# Antibody Fv designs against a Variovorax AlpA family regulator

The target was an AlpA family transcriptional regulator from an unclassified Variovorax, and the sequence used may be one domain of the protein. The binding site spanned two helical stretches and the loop following the first of them.

Target sequence: MKNAVNATSEPLKQYPAGALLRVKDICGDRKHGKPGLLPIVSRTWLKWVEEGRVPKGILLGARTRVWPVEQVLAVRKGLAEGLSN

The binder was an antibody Fv, with heavy (HC) and light (LC) variable domains. Numbering runs sequentially along each chain shown and follows no antibody scheme. Binder residues carry HC or LC, and residues without a prefix belong to the target.

Starting design: VH: DVQLQESGPSLVKPSQTLSLTCSVTGDSVTSDNYSWIRKFPGNRLEYMGYVTFLGRVSYNPSLKSRISITRDTSKNQYYLDLNSVTTEDTATYYCANTEDDYWGQGTLVTVSA VL: DIVLTQSPATLSVTPGNSVSLSCRASQSVYFALHWYQQKSHESPRLLIKFISTRHSGIPSRFSGSGSGTDFTLSINSVETEDFGMYFCQQTFHSPFTFGGGTKLEIK

Modelled complex:
Amino acid sequence: MKNAVNATSEPLKQYPAGALLRVKDICGDRKHGKPGLLPIVSRTWLKWVEEGRVPKGILLGARTRVWPVEQVLAVRKGLAEGLSN
Amino acid sequence: DVQLQESGPSLVKPSQTLSLTCSVTGDSVTSDNYSWIRKFPGNRLEYMGYVTFLGRVSYNPSLKSRISITRDTSKNQYYLDLNSVTTEDTATYYCANTEDDYWGQGTLVTVSA
Amino acid sequence: DIVLTQSPATLSVTPGNSVSLSCRASQSVYFALHWYQQKSHESPRLLIKFISTRHSGIPSRFSGSGSGTDFTLSINSVETEDFGMYFCQQTFHSPFTFGGGTKLEIK
């Protein structure tokens, strides 16, 4: 079992530095086969945003909210570290 | 250029209701979360509660039976009501959008007979 | 409620020296830990949000680090305008809570 290249091992590399992500990028879109960066549904992410538990992101135009990929990965790291307690 | 300004009485008698207004300019009170925070003598800060951009409220359980936060979107204001005050409620009261770092100047409210 | 314990309570420092302020949470607050400065007769000022992100306009001599329950605010080469109170805050668990503060004063 020495497959150094695995399709599942590359989700961290699908975004260039500074990419701005929408909720579907963060949480995925199962209907369209899009994997997410976090193992949570969009409703949970948006609830956390409303409650101030995660960064609120950047509003582009009137109704599009985005987050820098680095910010989303920092949230993921923090969640993983908290769960290992 | 967002500005917040507290207004209301500086002296309230015990058992009365403390009512404060926060006036918001430069942003809509419906576009972000807005909070009430107080600082007691001795530099202790307490997060009292907030109203979200969707209009939902969350209160510190220690104040739950006494606190009400409301807003008036036509005036672009939100409000704090704290019922049945005692001298322990003497503090400097701030309205704030803490994530974006917008704070009112603070208003000292003294509860005294 | 999540208790945030800040230490030391008072930190005396000569301008130009560097300091570290500690904030310890009674349980994990994950990444939702923020730092504020408050000078006498002023409103609080956000320094660092979400552990390590400096707020806009905050000098680079301020930095934050930590994870889970243990967090540090570092100030390299303290300047005279840095003296005042410093508070940590968590915003993951309801109710949101503040630490008891660290007073930074001239030695």

All structures and binding outcomes here were computed predictions, not experimental measurements.

In the starting complex, the HC held the charged side of the site. HC N33, HC T52, HC F53, HC L54 and HC R56 gathered around E50, while HC D32, HC E99 and HC D100 met K56. The LC lay over R53 and a largely nonpolar surface formed by V54, P55, V75, G78, L79 and G82. Each design was made from the current lead, initially the starting design, and compared with it.

1. LC Y30A with LC F31R was strongly disfavored by the calculation. In CDR-L1, LC Y30 had rested against L79 and G82, and LC F31 against V54, V75, G78 and L79. The edited Fv could not be placed reliably, so its contacts were unknown. Removing both rings and bringing a charge to a nonpolar surface probably undermined this part of the interface, though the edits were not tested separately. Neither was kept.

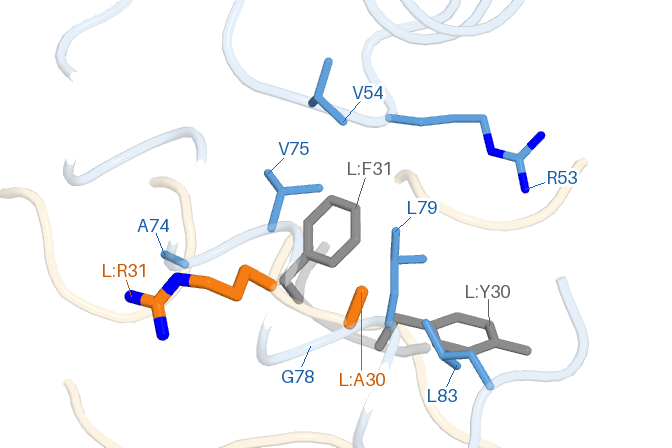
LC Y30A and LC F31R near V54, V75, G78 and L79, with old side chains in gray, new ones in orange and target residues in blue. Dashes in these pictures mark polar contacts in a single prediction; the text follows the consensus of the predictions, so the two can differ.

2. HC Y50F performed about as well as the current lead in silico. This CDR-H2 tyrosine had only grazed E51, whereas phenylalanine packed against it, and LC F92 also reached W48. The added packing brought no clear predicted benefit, and the hydroxyl appeared dispensable at this stage. The tyrosine stayed.

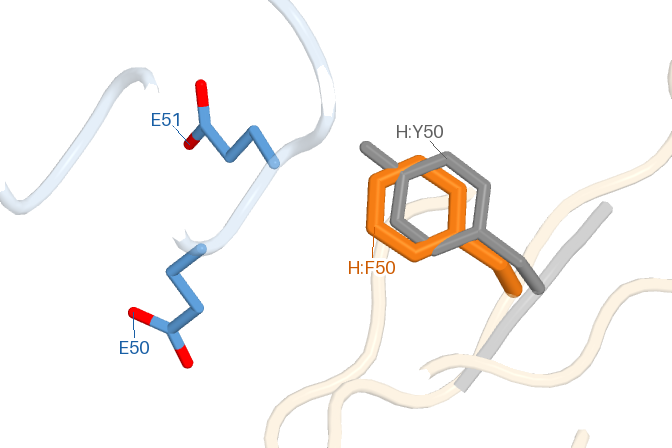
HC Y50F beside E50 and E51.

3. LC F92W outperformed the current lead in silico. The CDR-L3 phenylalanine had packed on R53 and hydrogen-bonded to it through its own backbone. Tryptophan no longer showed that bond in this model, but it lay against W48 and L79 as well as R53. Elsewhere, LC S67 came into contact with E81. The larger indole plausibly helped by spanning nonpolar groups from both helices. This design became the current lead.

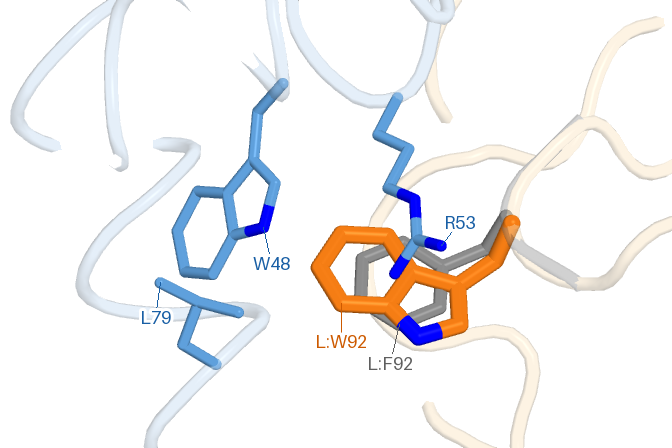
LC F92W among W48, R53 and L79.

4. HC D100S made little difference to the calculation. In CDR-H3, a salt bridge to K56 became a hydrogen bond to the same lysine. A neutral polar partner seemed sufficient, perhaps because HC D32 still offered K56 a countercharge. The edit was not carried forward.

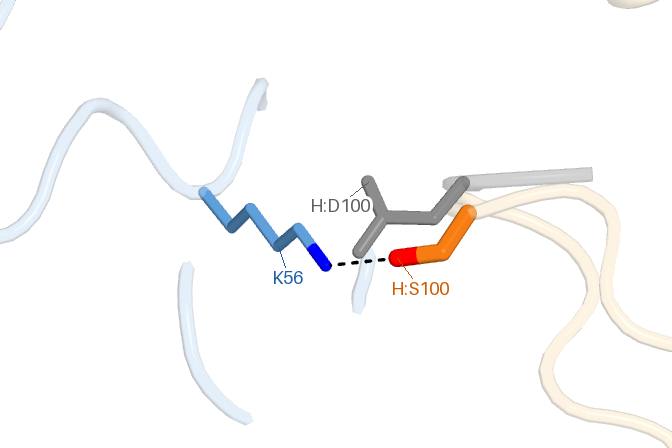
HC D100S next to K56.

5. The calculation favored LC Y30I. Tyrosine had lain on L79 and G82, while isoleucine settled against V75, G78 and L79. LC F31 gained contact with Q71, HC Y50 formed a hydrogen bond to the E51 backbone, and LC S67 left E81. Glycine leaves a shallow hollow on a helix, and a compact, branched hydrophobe may have fitted the one at G78 better than a long phenolic side chain. The design became the current lead, carrying LC Y30I and LC F92W.

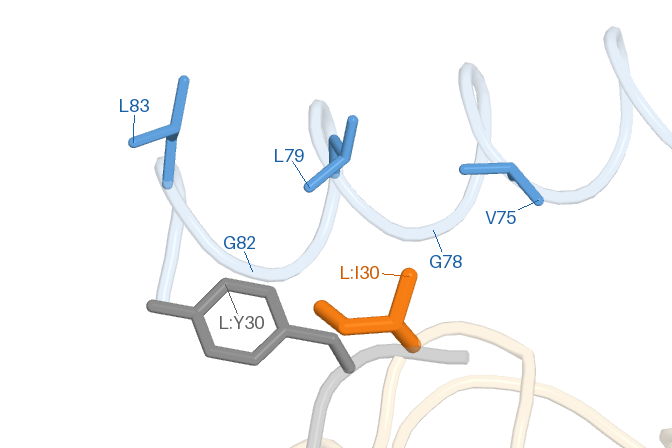
LC Y30I along the stretch bearing V75, G78, L79, G82 and L83.

6. HC D32N together with LC I30D underperformed by a wide margin in silico. In CDR-H1, asparagine replaced the K56 salt bridge with a hydrogen bond and packing. Aspartate at LC 30 made no stable contact where isoleucine had covered V75, G78 and L79. The whole Fv shifted: HC N33 and HC T52 lost their hold on E50, HC F53 met K56 and R65, and HC E99 met P55. A carboxylate is costly to strip of water against a nonpolar surface, but the loss of charge at HC 32 could also have contributed. Both edits were dropped.

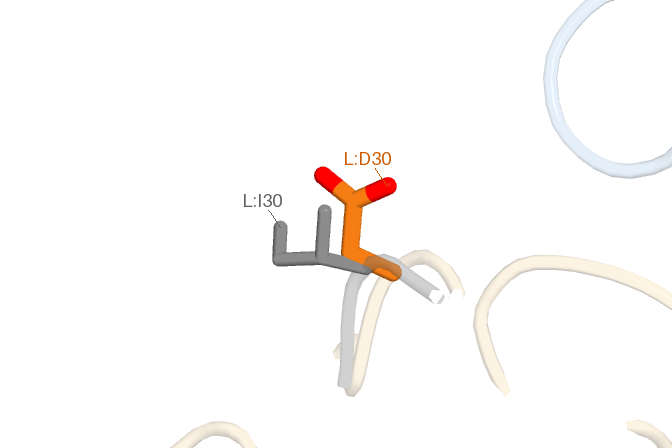
LC I30D with the old binder laid onto the new pose, where no target residue was close enough to draw.

7. LC F96Y left the predicted outcome essentially unchanged. The CDR-L3 phenylalanine had made only marginal contact with E51, and tyrosine added a hydrogen bond to that residue's backbone. However, HC Y50 lost its own bond to the same backbone, so the edit apparently traded one bonding partner for another. The current lead was retained.

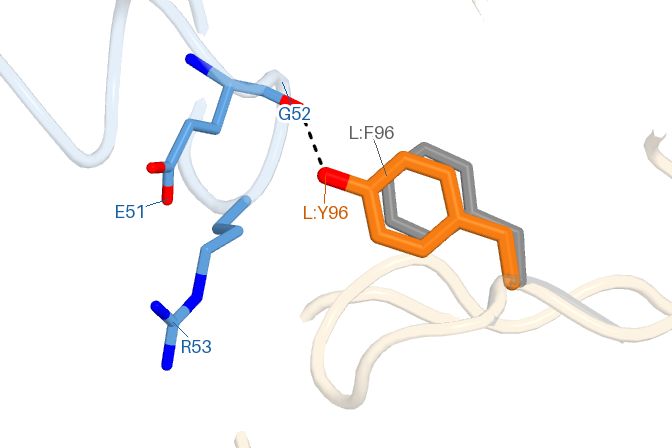
LC F96Y near E51, G52 and R53.

8. LC F31Y combined with LC T91A was favored by the calculation. Tyrosine at LC 31 packed on P55, Q71, A74 and V75, just as phenylalanine had in the current lead. In CDR-L3, alanine gave up the threonine's hydrogen bond to the G52 backbone and only brushed G52 and R53. These contacts did not explain the gain. A smaller residue may have eased the fit against the loop, but neither edit was isolated. Both were carried into the new current lead.

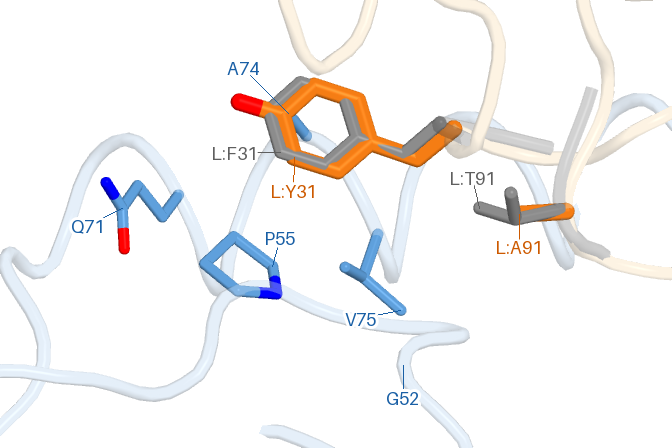
LC F31Y and LC T91A with G52, P55, Q71, A74 and V75.

9. LC Y31F plus LC W92F came out level with the current lead in silico. The ring at LC 31 kept the same partners. Phenylalanine at LC 92 lost L79 but retained packing on W48 and R53, along with the backbone hydrogen bond to R53, which was present again in the current lead. HC T52 gained contact with E51, LC S28 bonded to the G78 backbone and LC S94 to R53, while HC Y50 lost its bond to E51. These gains may have offset the losses, and the advantage of tryptophan in design 3 may have depended on its surroundings. The reversions were not adopted.

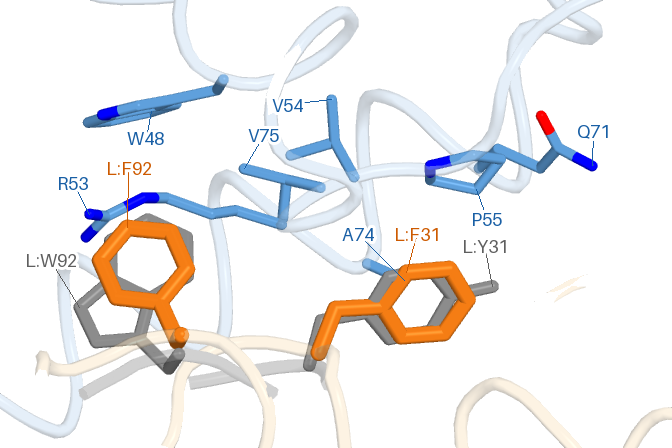
LC Y31F and LC W92F with W48, R53, P55, Q71, A74 and V75.

10. With HC T52S, the calculation showed no clear preference. Serine preserved both the hydrogen bond and the packing that threonine had made with E50, although HC Y50 lost its contacts with E51. The threonine methyl group therefore seemed to add little. The current lead stood.

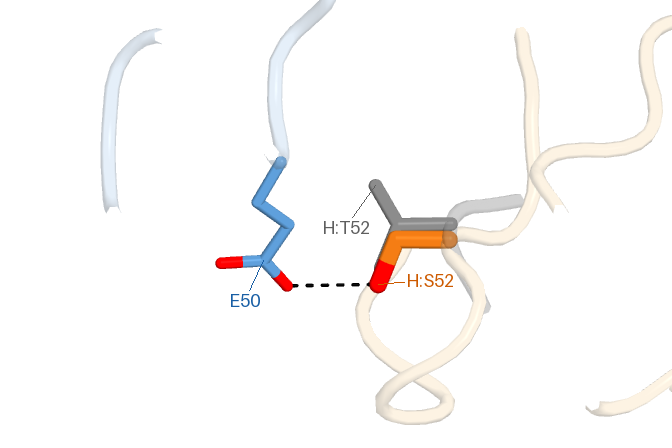
HC T52S beside E50.

11. The calculation heavily disfavored HC D32S paired with LC I30E. Serine made no lasting contact in place of the K56 salt bridge. Glutamate only skimmed G78, L79 and G82, where isoleucine had packed on G78 and L79. Packing of HC Y50 on E51 and of HC E99 on K56 also disappeared. As in design 6, an acid was removed from beside the lysine and another placed at the nonpolar helix face, so the two likely costs could not be separated. Neither edit was retained.

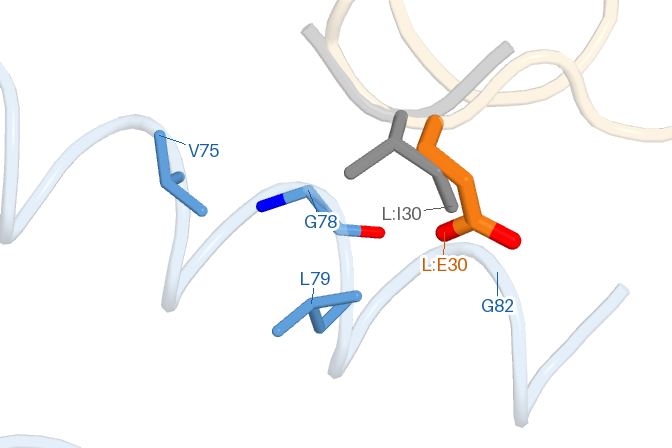
LC I30E facing V75, G78, L79 and G82.

12. HC T52R with LC W92D underperformed the current lead in silico. Arginine lost the threonine's hydrogen bond to E50 but packed on E50 and E51 and formed a salt bridge with E51. Meanwhile, HC R56 lost its salt bridge to E50. Aspartate at LC 92 kept only the backbone bond to R53, giving up the packing on W48, R53 and L79, although LC A32 gained contact with R53. One ion pair had in effect replaced another while an aromatic contact was lost, and either edit could have been responsible. Both were discarded.

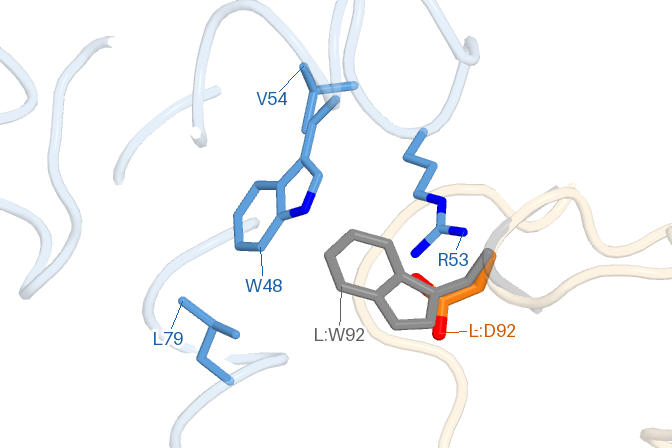
LC W92D with W48, R53, V54 and L79.

13. HC F53K was neither favored nor disfavored by the calculation. Phenylalanine had packed on E50, whereas lysine sat near the like charge of R65. Neither the lost packing nor the possible repulsion carried an evident cost, perhaps because a flexible lysine can remain solvated. The current lead was unchanged.

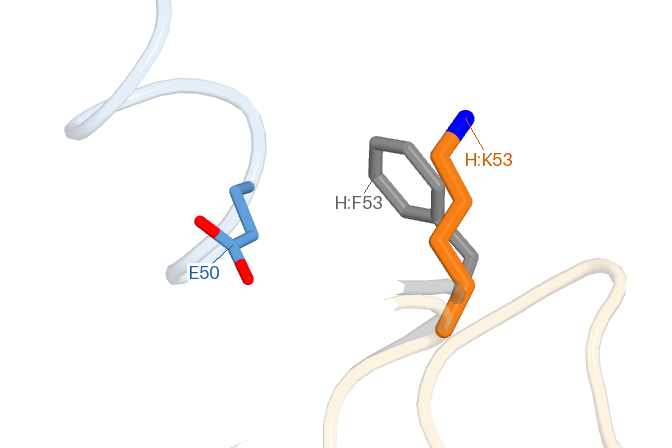
HC F53K near E50.

14. LC A91D fell far short of the current lead in silico. Like alanine, aspartate made only slight contact with G52 and R53, and elsewhere HC Y50 lost its packing on E51. So small a contact change did not account for the result. Since neutral threonine and alanine had both been accommodated, a likely cause was a partly buried carboxylate with no salt bridge to compensate for it. Alanine was kept.

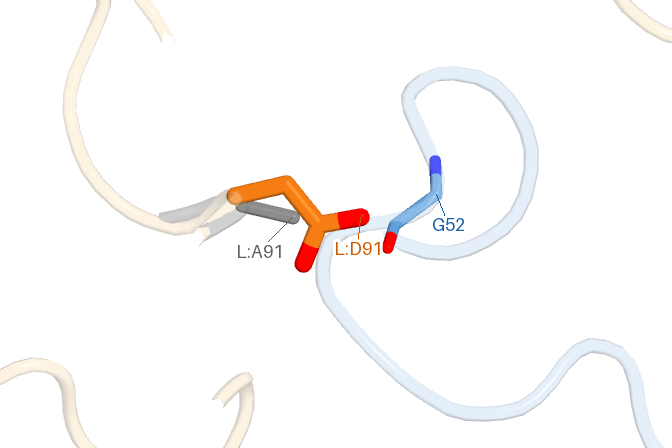
LC A91D next to G52.

15. LC F50L was sharply disfavored by the calculation. The CDR-L2 phenylalanine had covered R53, V54 and P55, but leucine reached only P55, and LC Y31 lost its own contact with that proline. Hydrophobic character alone appeared insufficient. The broad, flat ring probably both covered the loop and helped position the neighboring tyrosine. The edit was not kept.

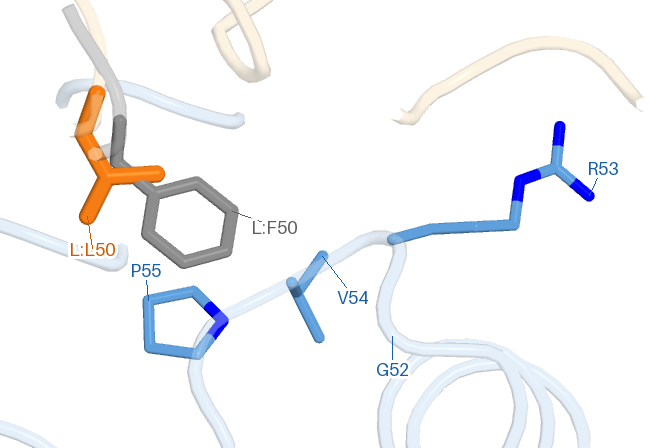
LC F50L against the loop of G52, R53, V54 and P55.

The best design overall was design 8, which carried LC Y30I, LC F31Y, LC T91A and LC F92W with an unchanged HC. It far outperformed the starting design in silico, and its interface was predicted with confidence.

Final design: VH: DVQLQESGPSLVKPSQTLSLTCSVTGDSVTSDNYSWIRKFPGNRLEYMGYVTFLGRVSYNPSLKSRISITRDTSKNQYYLDLNSVTTEDTATYYCANTEDDYWGQGTLVTVSA VL: DIVLTQSPATLSVTPGNSVSLSCRASQSVIYALHWYQQKSHESPRLLIKFISTRHSGIPSRFSGSGSGTDFTLSINSVETEDFGMYFCQQAWHSPFTFGGGTKLEIK

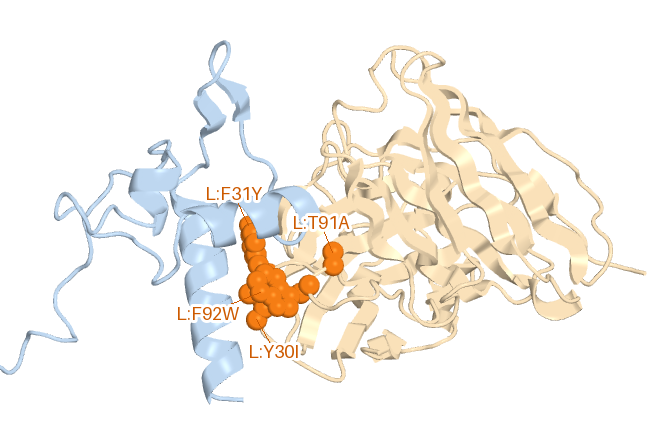
The whole final complex, with the target in pale blue, the binder in pale orange and side chains that differ from the start as orange spheres.

Against this target, the predictions favored nonpolar LC coverage of the loop and adjoining helices. That meant isoleucine at LC 30 over G78 and L79, phenylalanine or tyrosine at LC 31 across P55, Q71, A74 and V75, and phenylalanine at LC 50 over R53 to P55. LC 92 suited an aromatic ring against W48 and R53, with tryptophan also reaching L79, and LC 91 suited a small neutral residue.

On the HC side, the favored designs kept a hydroxyl at HC 52 and arginine at HC 56 for E50, HC N33 for its backbone, and aspartate at HC 32 for K56, although none was shown to be essential on its own. HC 50, HC 53, HC 100 and LC 96 tolerated the substitutions tried. The clearest things to avoid for predicted binding were an acid at LC 91 and leucine in place of the ring at LC 50. Charges at LC 30, LC 31 and LC 92 were also disfavored, though each was tested only alongside a second edit.